Minibinder design against a PucR family transcriptional regulator

The target is a PucR family transcriptional regulator from an Acidimicrobiia bacterium, possibly a single domain of the protein. Its binding site is mostly helical, with nonpolar side chains bordered by polar and charged ones.

Target sequence: MLGGIIEYDERKDGRLLETLRVYFEANCSQQDAADQLFVHHKTVRYRLTRIEELSGLDLSKHEDRINLDLALKVQSVMDVLAAGV

Starting binder, 63 residues: MKSIADEIKEKIYEKFEPFGEALEEAKGDVGFEEVLKAAEKDYEAFSELMDKFLEKILEKAKQ

Co-folded model of the target and the binder:
């Protein structure tokens, strides 16, 4: 689910994961996410489209938003545990 | 067909299996059933409650 996004960000020096995190924090508002990231709204739209392509999920569907948000939250906790343990 | 609640349970149990004591303590401290109920129709409530639940797992795992 997140593997393709992580790989893309590493290989392309991308900001897909950060964009996704901010998008969820902005209550799924592309404009609010763009404002917080200091980018154009079209940049957020492009990145979210790439996220959907790489994850195989559809952000317009409630269950897919839940699953992707969950995956992101779990990854963040696992990263902290790996760094601090 | 799996429910969204079942999918959430499976992901949590799979990822936090190495931290089983922390997981069980977090389930006792935070209303895990409320997290699962919110996931069905209330994205904003789910997001907030899941953050709290995961923070409890992290807190217990550091002990």
């Amino acid at each position: 689910m997140l593997g393709g996004i992580i790989e893309y960000d590493e290989r392309k020096d991308g900001r897909l994961l950060e964009t996704l995190r901010v998008y969820f924090e902005a209550n799924c508002s592309q404009q609010d996410a763009a404002d917080q990231l200091f980018v154009h709204h079209k940049t957020v739209r492009y990145r979210l489209t790439r996220i959907e392509e790489l994850s195989g999920l559809d952000l317009s569907k409630h269950e897919d938003r839940i699953n992707l948000d969950l995956a992101l939250k779990v990854q963040s906790v696992m990263d902290v545990l790996a760094a601090g343990v | 067909m799996k429910s969204i609640a079942d999918e959430i349970k499976e992901k949590i149990y799979e990822k936090f299996e190495p931290f089983g004591e922390a997981l069980e303590e977090a389930k006792g401290d935070v209303g895990f059933e409320e997290v699962l109920k919110a996931a069905e129709k209330d994205y904003e409530a789910f997001s907030e409650l899941m953050d709290k639940f995961l923070e409890k797992i992290l807190e217990k795992a550091k002990q």

The binder's first and fourth helices cover target Ile66, Leu70, Val74 and Val77, with polar contacts to Asn67, Asp69 and Lys73. Each trial edits the template, meaning the best design so far, and is compared with it. Every structure, and every gain, loss or tie described here, comes from computation and not from measurement.

Trial 1. Phe19Tyr with Val30Ile is predicted to be neutral. In a binder loop, Tyr19 keeps phenylalanine's contact with target Leu81 but loses Met78, while binder position 30 has no stable contact either way. The template stays.

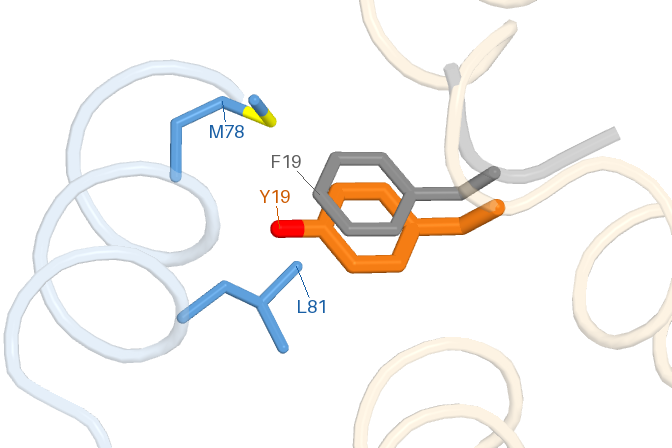
Phe19Tyr near target Met78 and Leu81, with the old side chain gray, the new one orange and target residues blue. The close-ups each come from a single predicted structure, whose polar contacts are dashed; only those that persist from model to model count as bonds in the text.

Trial 2. Lys11Phe and Tyr43Phe together are predicted to boost binding. On the binder's first helix, Lys11 touches only target Leu70, whereas Phe11 also covers nonpolar Ala71 and Val74. On the fourth, Phe43 gives up tyrosine's hydrogen bond to target Asp69, still rests against Phe24, Cys28, Ile66 and Asp69, and adds Arg65. Broader packing may explain the gain, though neither edit is isolated. Both enter the template.

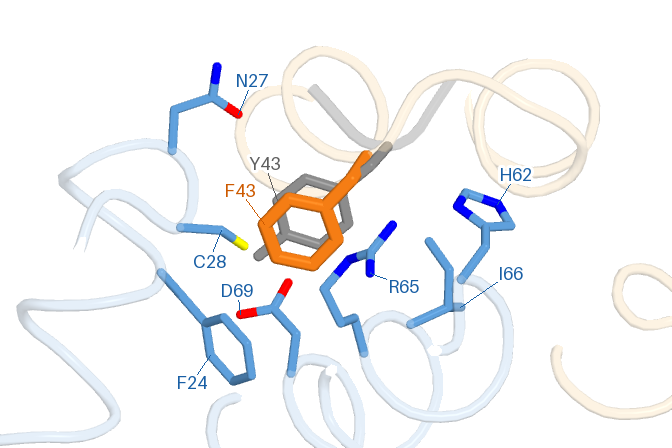
Tyr43Phe among target Phe24, Cys28, Arg65, Ile66 and Asp69.

Trial 3. With Phe43Ile and Phe46Leu, the modelled interaction gets much weaker. Both original rings lie against target Ile66, and the variant cannot be placed reliably. Smaller aliphatic side chains may leave this patch underfilled. Neither edit is kept.

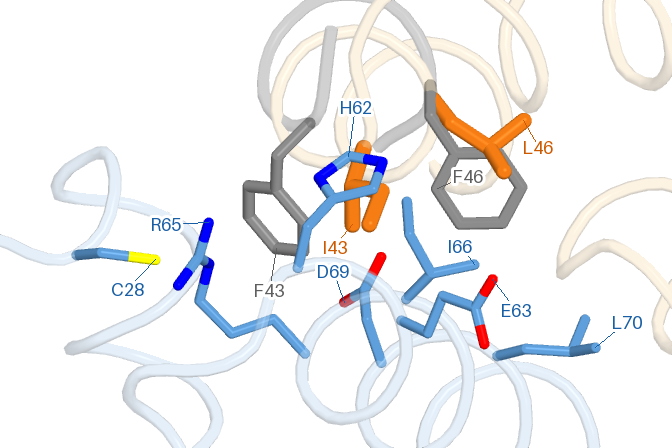
Phe43Ile and Phe46Leu, laid onto the template's pose, near target Cys28, Ile66 and Asp69.

Trial 4. Glu44Gln plus Ala61Arg is predicted to be strongly deleterious. In the template's fourth helix, Glu44 rests on target Asn27 and Ala61 grazes Leu81. No dependable binding arrangement emerges for the variant, and these modest contacts do not explain so large a loss. The template stands.

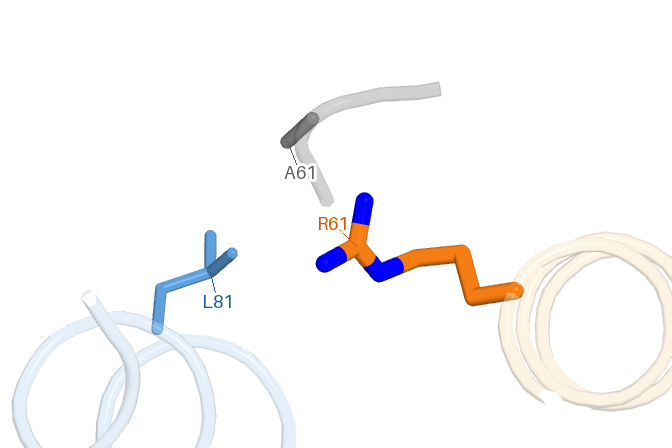
Ala61Arg, laid onto the template's pose, beside target Leu81.

Trial 5. Phe11Ile with Ser47Ala leaves predicted binding about the same. Ile11 keeps target Leu70 but loses Ala71 and Val74. On the fourth helix, Ser47's hydrogen bonds to target Asp69 and Lys73 give way to one backbone bond to Lys73. Neither the ring nor the hydroxyl appears essential, but the edits are not adopted.

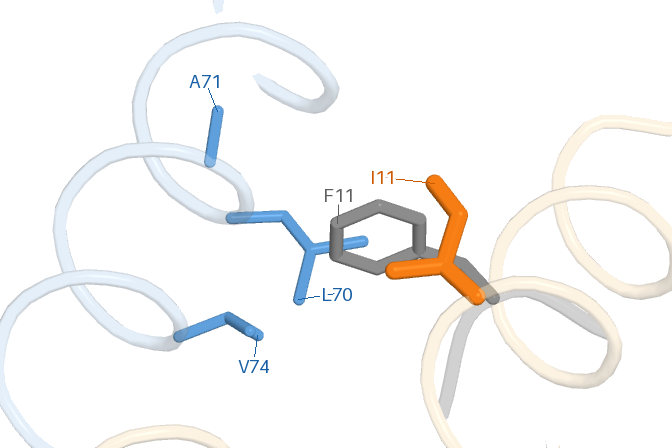
Phe11Ile facing target Leu70, Ala71 and Val74.

Trial 6. The Phe43Met, Ser47Glu variant is predicted to bind more weakly. Met43 retains most of the ring's contacts but misses target Cys28. Glu47 replaces serine's hydrogen bonds with a salt bridge to target Lys73, yet sits close to the like-charged Asp69. Repulsion, poorer packing or both could be responsible. The pair is dropped.

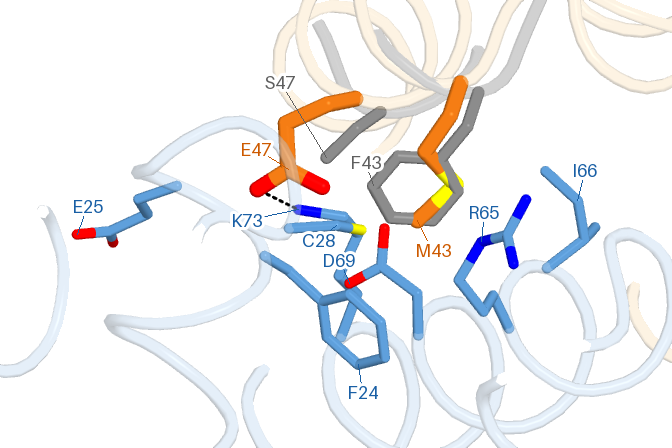
Phe43Met and Ser47Glu near target Phe24, Cys28, Asp69 and Lys73.

Trial 7. Glu7Gln with Glu48Lys is predicted to be beneficial. On the first helix, Glu7 only brushes target Asn67 in the template, whereas Gln7 hydrogen bonds to it; an amide can both donate and accept. Binder Ile8 also regains contact with target Ile66. Position 48 makes no lasting contact, though the pair's added positive charge could matter. Both edits are carried forward.

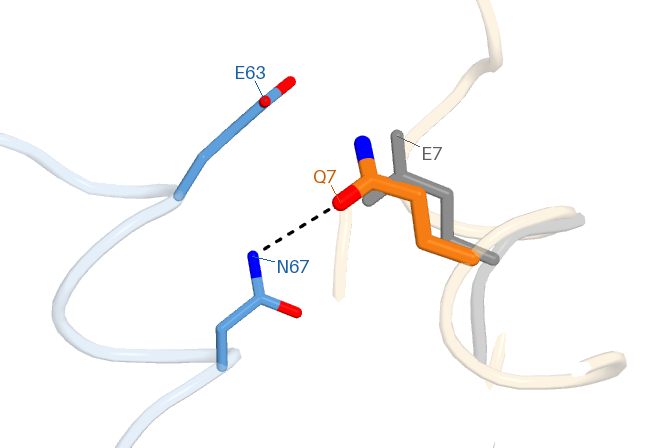
Glu7Gln near target Glu63 and Asn67.

Trial 8. Phe11Arg and Phe43Ala are predicted to diminish binding sharply. Arg11 retains only target Leu70, and Ala43 merely skims His62 and Ile66, vacating the ring's broad footprint. Since Ile11 loses the same contacts in a neutral pair, position 43 is the likelier cause, although arginine's charge may contribute. The template is unchanged.

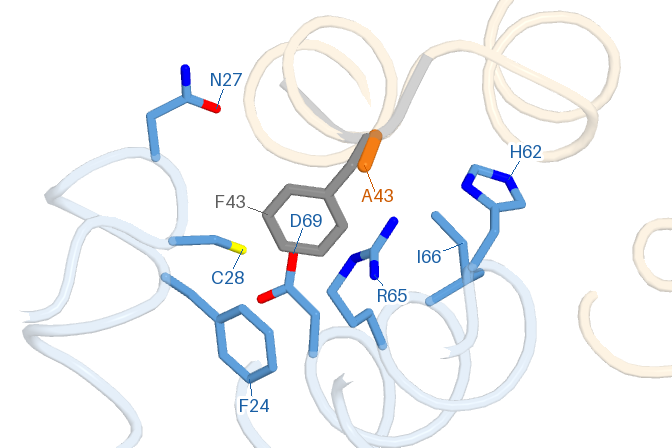
Phe43Ala facing target Phe24, Cys28, His62, Ile66 and Asp69.

Trial 9. Asp42Pro with Leu54Gln makes the modelled interaction far weaker. The template's loop residue Asp42 hardly reaches target His62, while Leu54, on the fourth helix, lies across Lys73, Val74 and Val77. The variant's position is uncertain. A polar amide may suit the valines poorly, and proline may constrain the loop. Both are discarded.

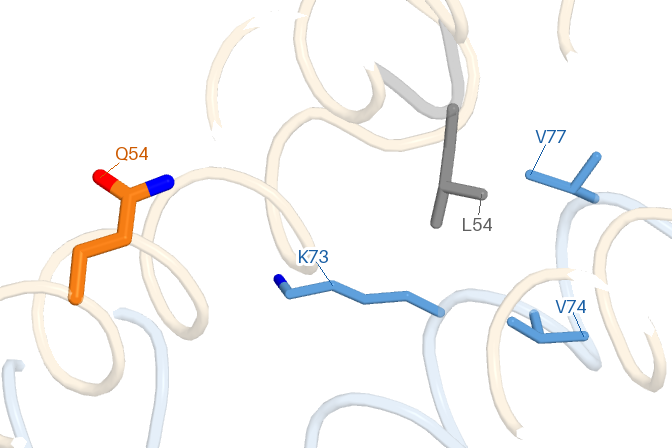
Leu54Gln, laid onto the template's pose, near target Lys73, Val74 and Val77.

Trial 10. Phe11Tyr plus Ala39Val is predicted to bind much more weakly. Tyr11 keeps target Leu70 and Val74 but loses Ala71. On the third helix, Val39 preserves alanine's backbone bond to target His62 and contact with Ile66. Binder Gln7 and Glu40 lose their hydrogen bonds, and Ile12 leaves target Leu70, so extra bulk at either position may shift the binder. Neither edit is retained.

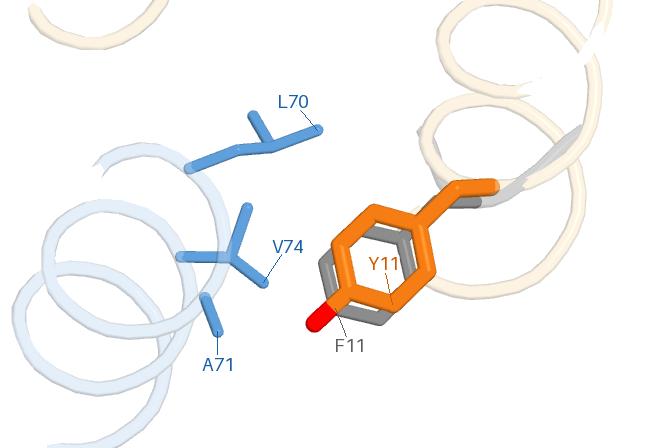
Phe11Tyr beside target Leu70, Ala71 and Val74.

Trial 11. For Phe11Trp with Lys41Trp, the prediction is strongly deleterious. Trp11 also loses target Ala71, while loop position 41 only grazes His62 before and after. Binder Gln7, Ile8 and Ile12 all lose contacts, suggesting that an oversized ring displaces the first helix, though Trp41 cannot be ruled out. The template stays.

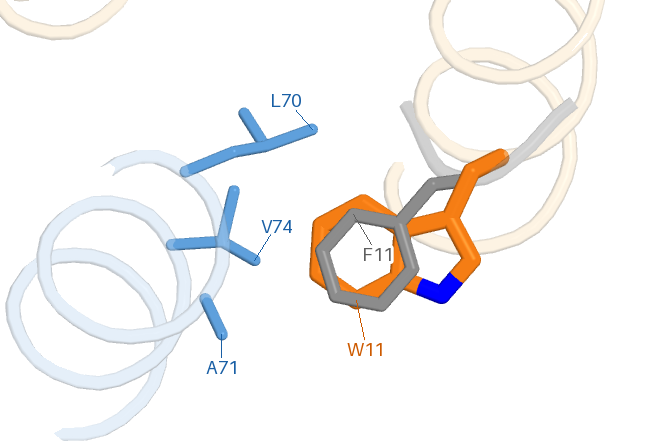
Phe11Trp beside target Leu70, Ala71 and Val74.

Trial 12. Gln7Lys with Phe11Lys is predicted to be neutral. Lys7 trades the hydrogen bond to target Asn67 for a salt bridge with Glu63, and Lys11 touches only Leu70. The new charge pairing may offset the lost packing. The template keeps Gln7 and Phe11.

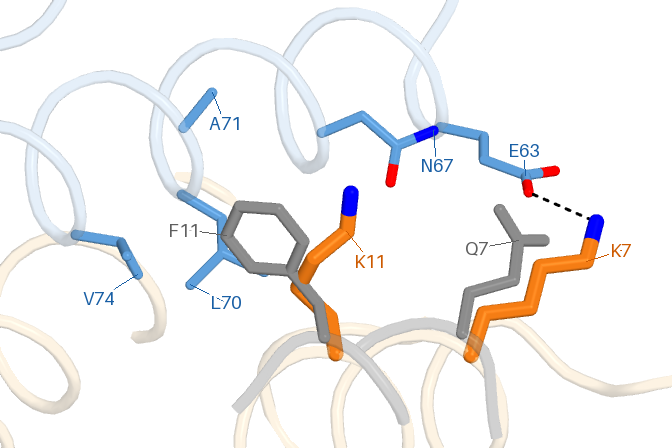
Gln7Lys and Phe11Lys near target Glu63, Asn67, Leu70, Ala71 and Val74.

Trial 13. With Ile8Val and Lys62Leu, the binder is predicted to bind more tightly. On the first helix, the shorter Val8 keeps target Leu70 but loses Ile66. At the fourth helix's end, Lys62 scarcely meets target Val80, whereas Leu62 settles against Leu81. This nonpolar pairing is a plausible, though not isolated, source of the gain. Both edits join the template.

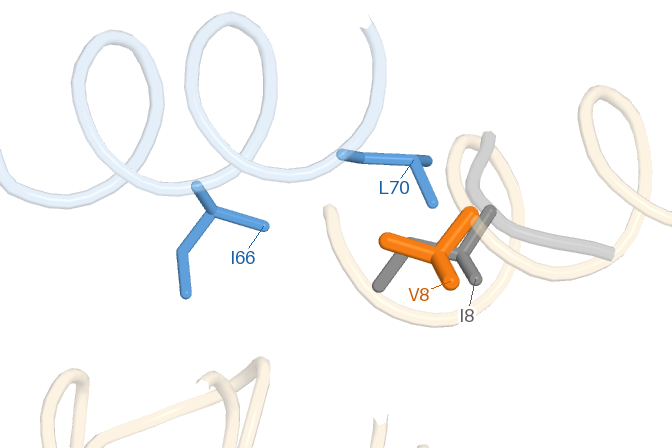
Ile8Val near target Ile66 and Leu70.

Trial 14. Phe16Met and Leu54Gln are predicted to diminish binding greatly. On the first helix, Phe16 spans target Val74, Val77 and Met78, but Met16 keeps only Val77. Gln54 gains a hydrogen bond to the backbone of target Lys73 yet also loses Val74. That bond apparently cannot repay the lost nonpolar cover. The pair is set aside.

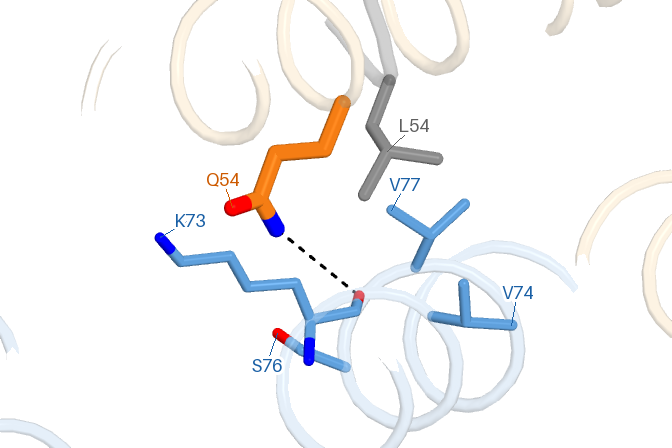
Leu54Gln near target Lys73, Val74, Ser76 and Val77.

Trial 15. After Lys41Gln and Phe43Gln, the modelled interaction gets weaker. Gln41 turns a glancing contact with target His62 into a backbone hydrogen bond. Gln43 stays against target Arg65 and bonds to Asp69 and the Ile66 backbone, but abandons Phe24 and Cys28. Ring packing seems worth more here than added hydrogen bonds. The template stands.

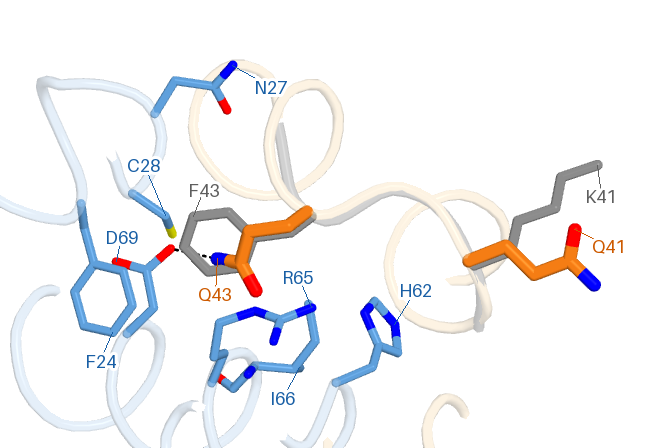
Lys41Gln and Phe43Gln near target Phe24, Cys28, His62, Arg65, Ile66 and Asp69.

Trial 16. Ile12Val with Leu62Met makes little difference to predicted binding. On the first helix, Val12 loosens isoleucine's contact with target Leu70. Met62 exchanges firm packing on target Leu81 for light touches on Val80, Leu81 and Gly84. These conservative swaps seem tolerated but are not adopted.

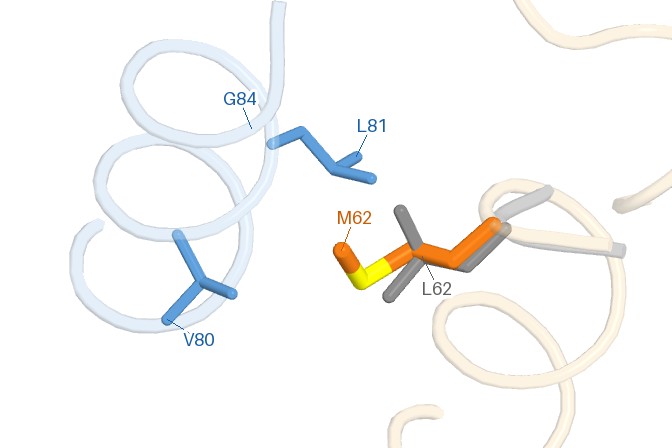
Leu62Met near target Val80, Leu81 and Gly84.

Trial 17. Phe43Ala with Ser47Asp is predicted to be severely deleterious. The variant has no reliable placement. Alanine presumably empties the space by target Phe24 and Cys28, while aspartate would put negative charge where serine bonds to Asp69. Neither edit is kept.

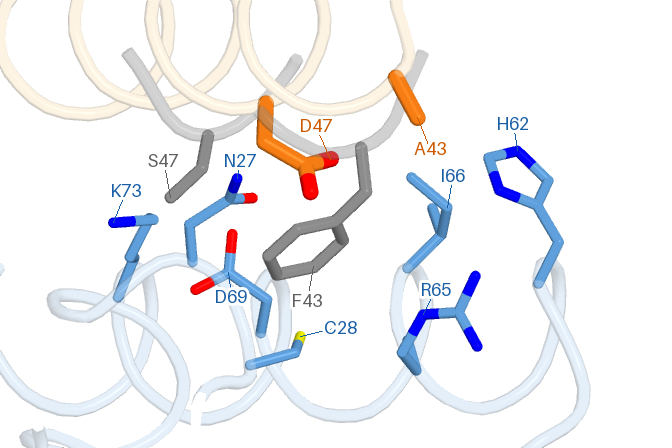
Phe43Ala and Ser47Asp, laid onto the template's pose, near target Cys28, Ile66, Asp69 and Lys73.

The best design comes from trial 13 and carries Glu7Gln, Ile8Val, Lys11Phe, Tyr43Phe, Glu48Lys and Lys62Leu. It is predicted to bind far more tightly than the starting binder, with a confidently modelled interface.

Final sequence: MKSIADQVKEFIYEKFEPFGEALEEAKGDVGFEEVLKAAEKDFEAFSKLMDKFLEKILEKALQ

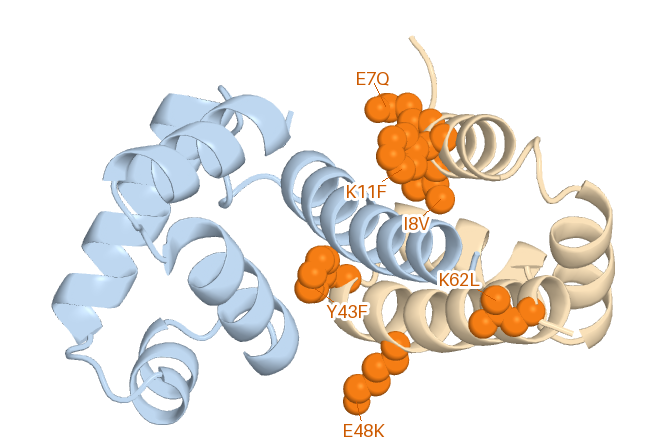
The final complex, with the target pale blue, the binder pale orange and side chains that differ from the start as orange spheres.

Because all edits come in pairs, preferences at single positions remain inferences. The predictions favor an aromatic ring at binder position 43, against target Phe24, Cys28 and Ile66, with Phe46 alongside. They also favor nonpolar cover from target Leu70 to Leu81, supplied by binder Phe11, Phe16, Met50, Leu54, Leu58 and Leu62. Position 11 accepts isoleucine or lysine in neutral pairs. Around this core, binder Gln7 meets target Asn67, a small uncharged residue at 47 fits by Asp69 and Lys73, Asp51 pairs with Lys73, and the backbone at 39 and 40 holds His62. The predictions argue against nonaromatic residues at binder position 43, acids at 47, glutamine at 54 and rings larger than phenylalanine at 11.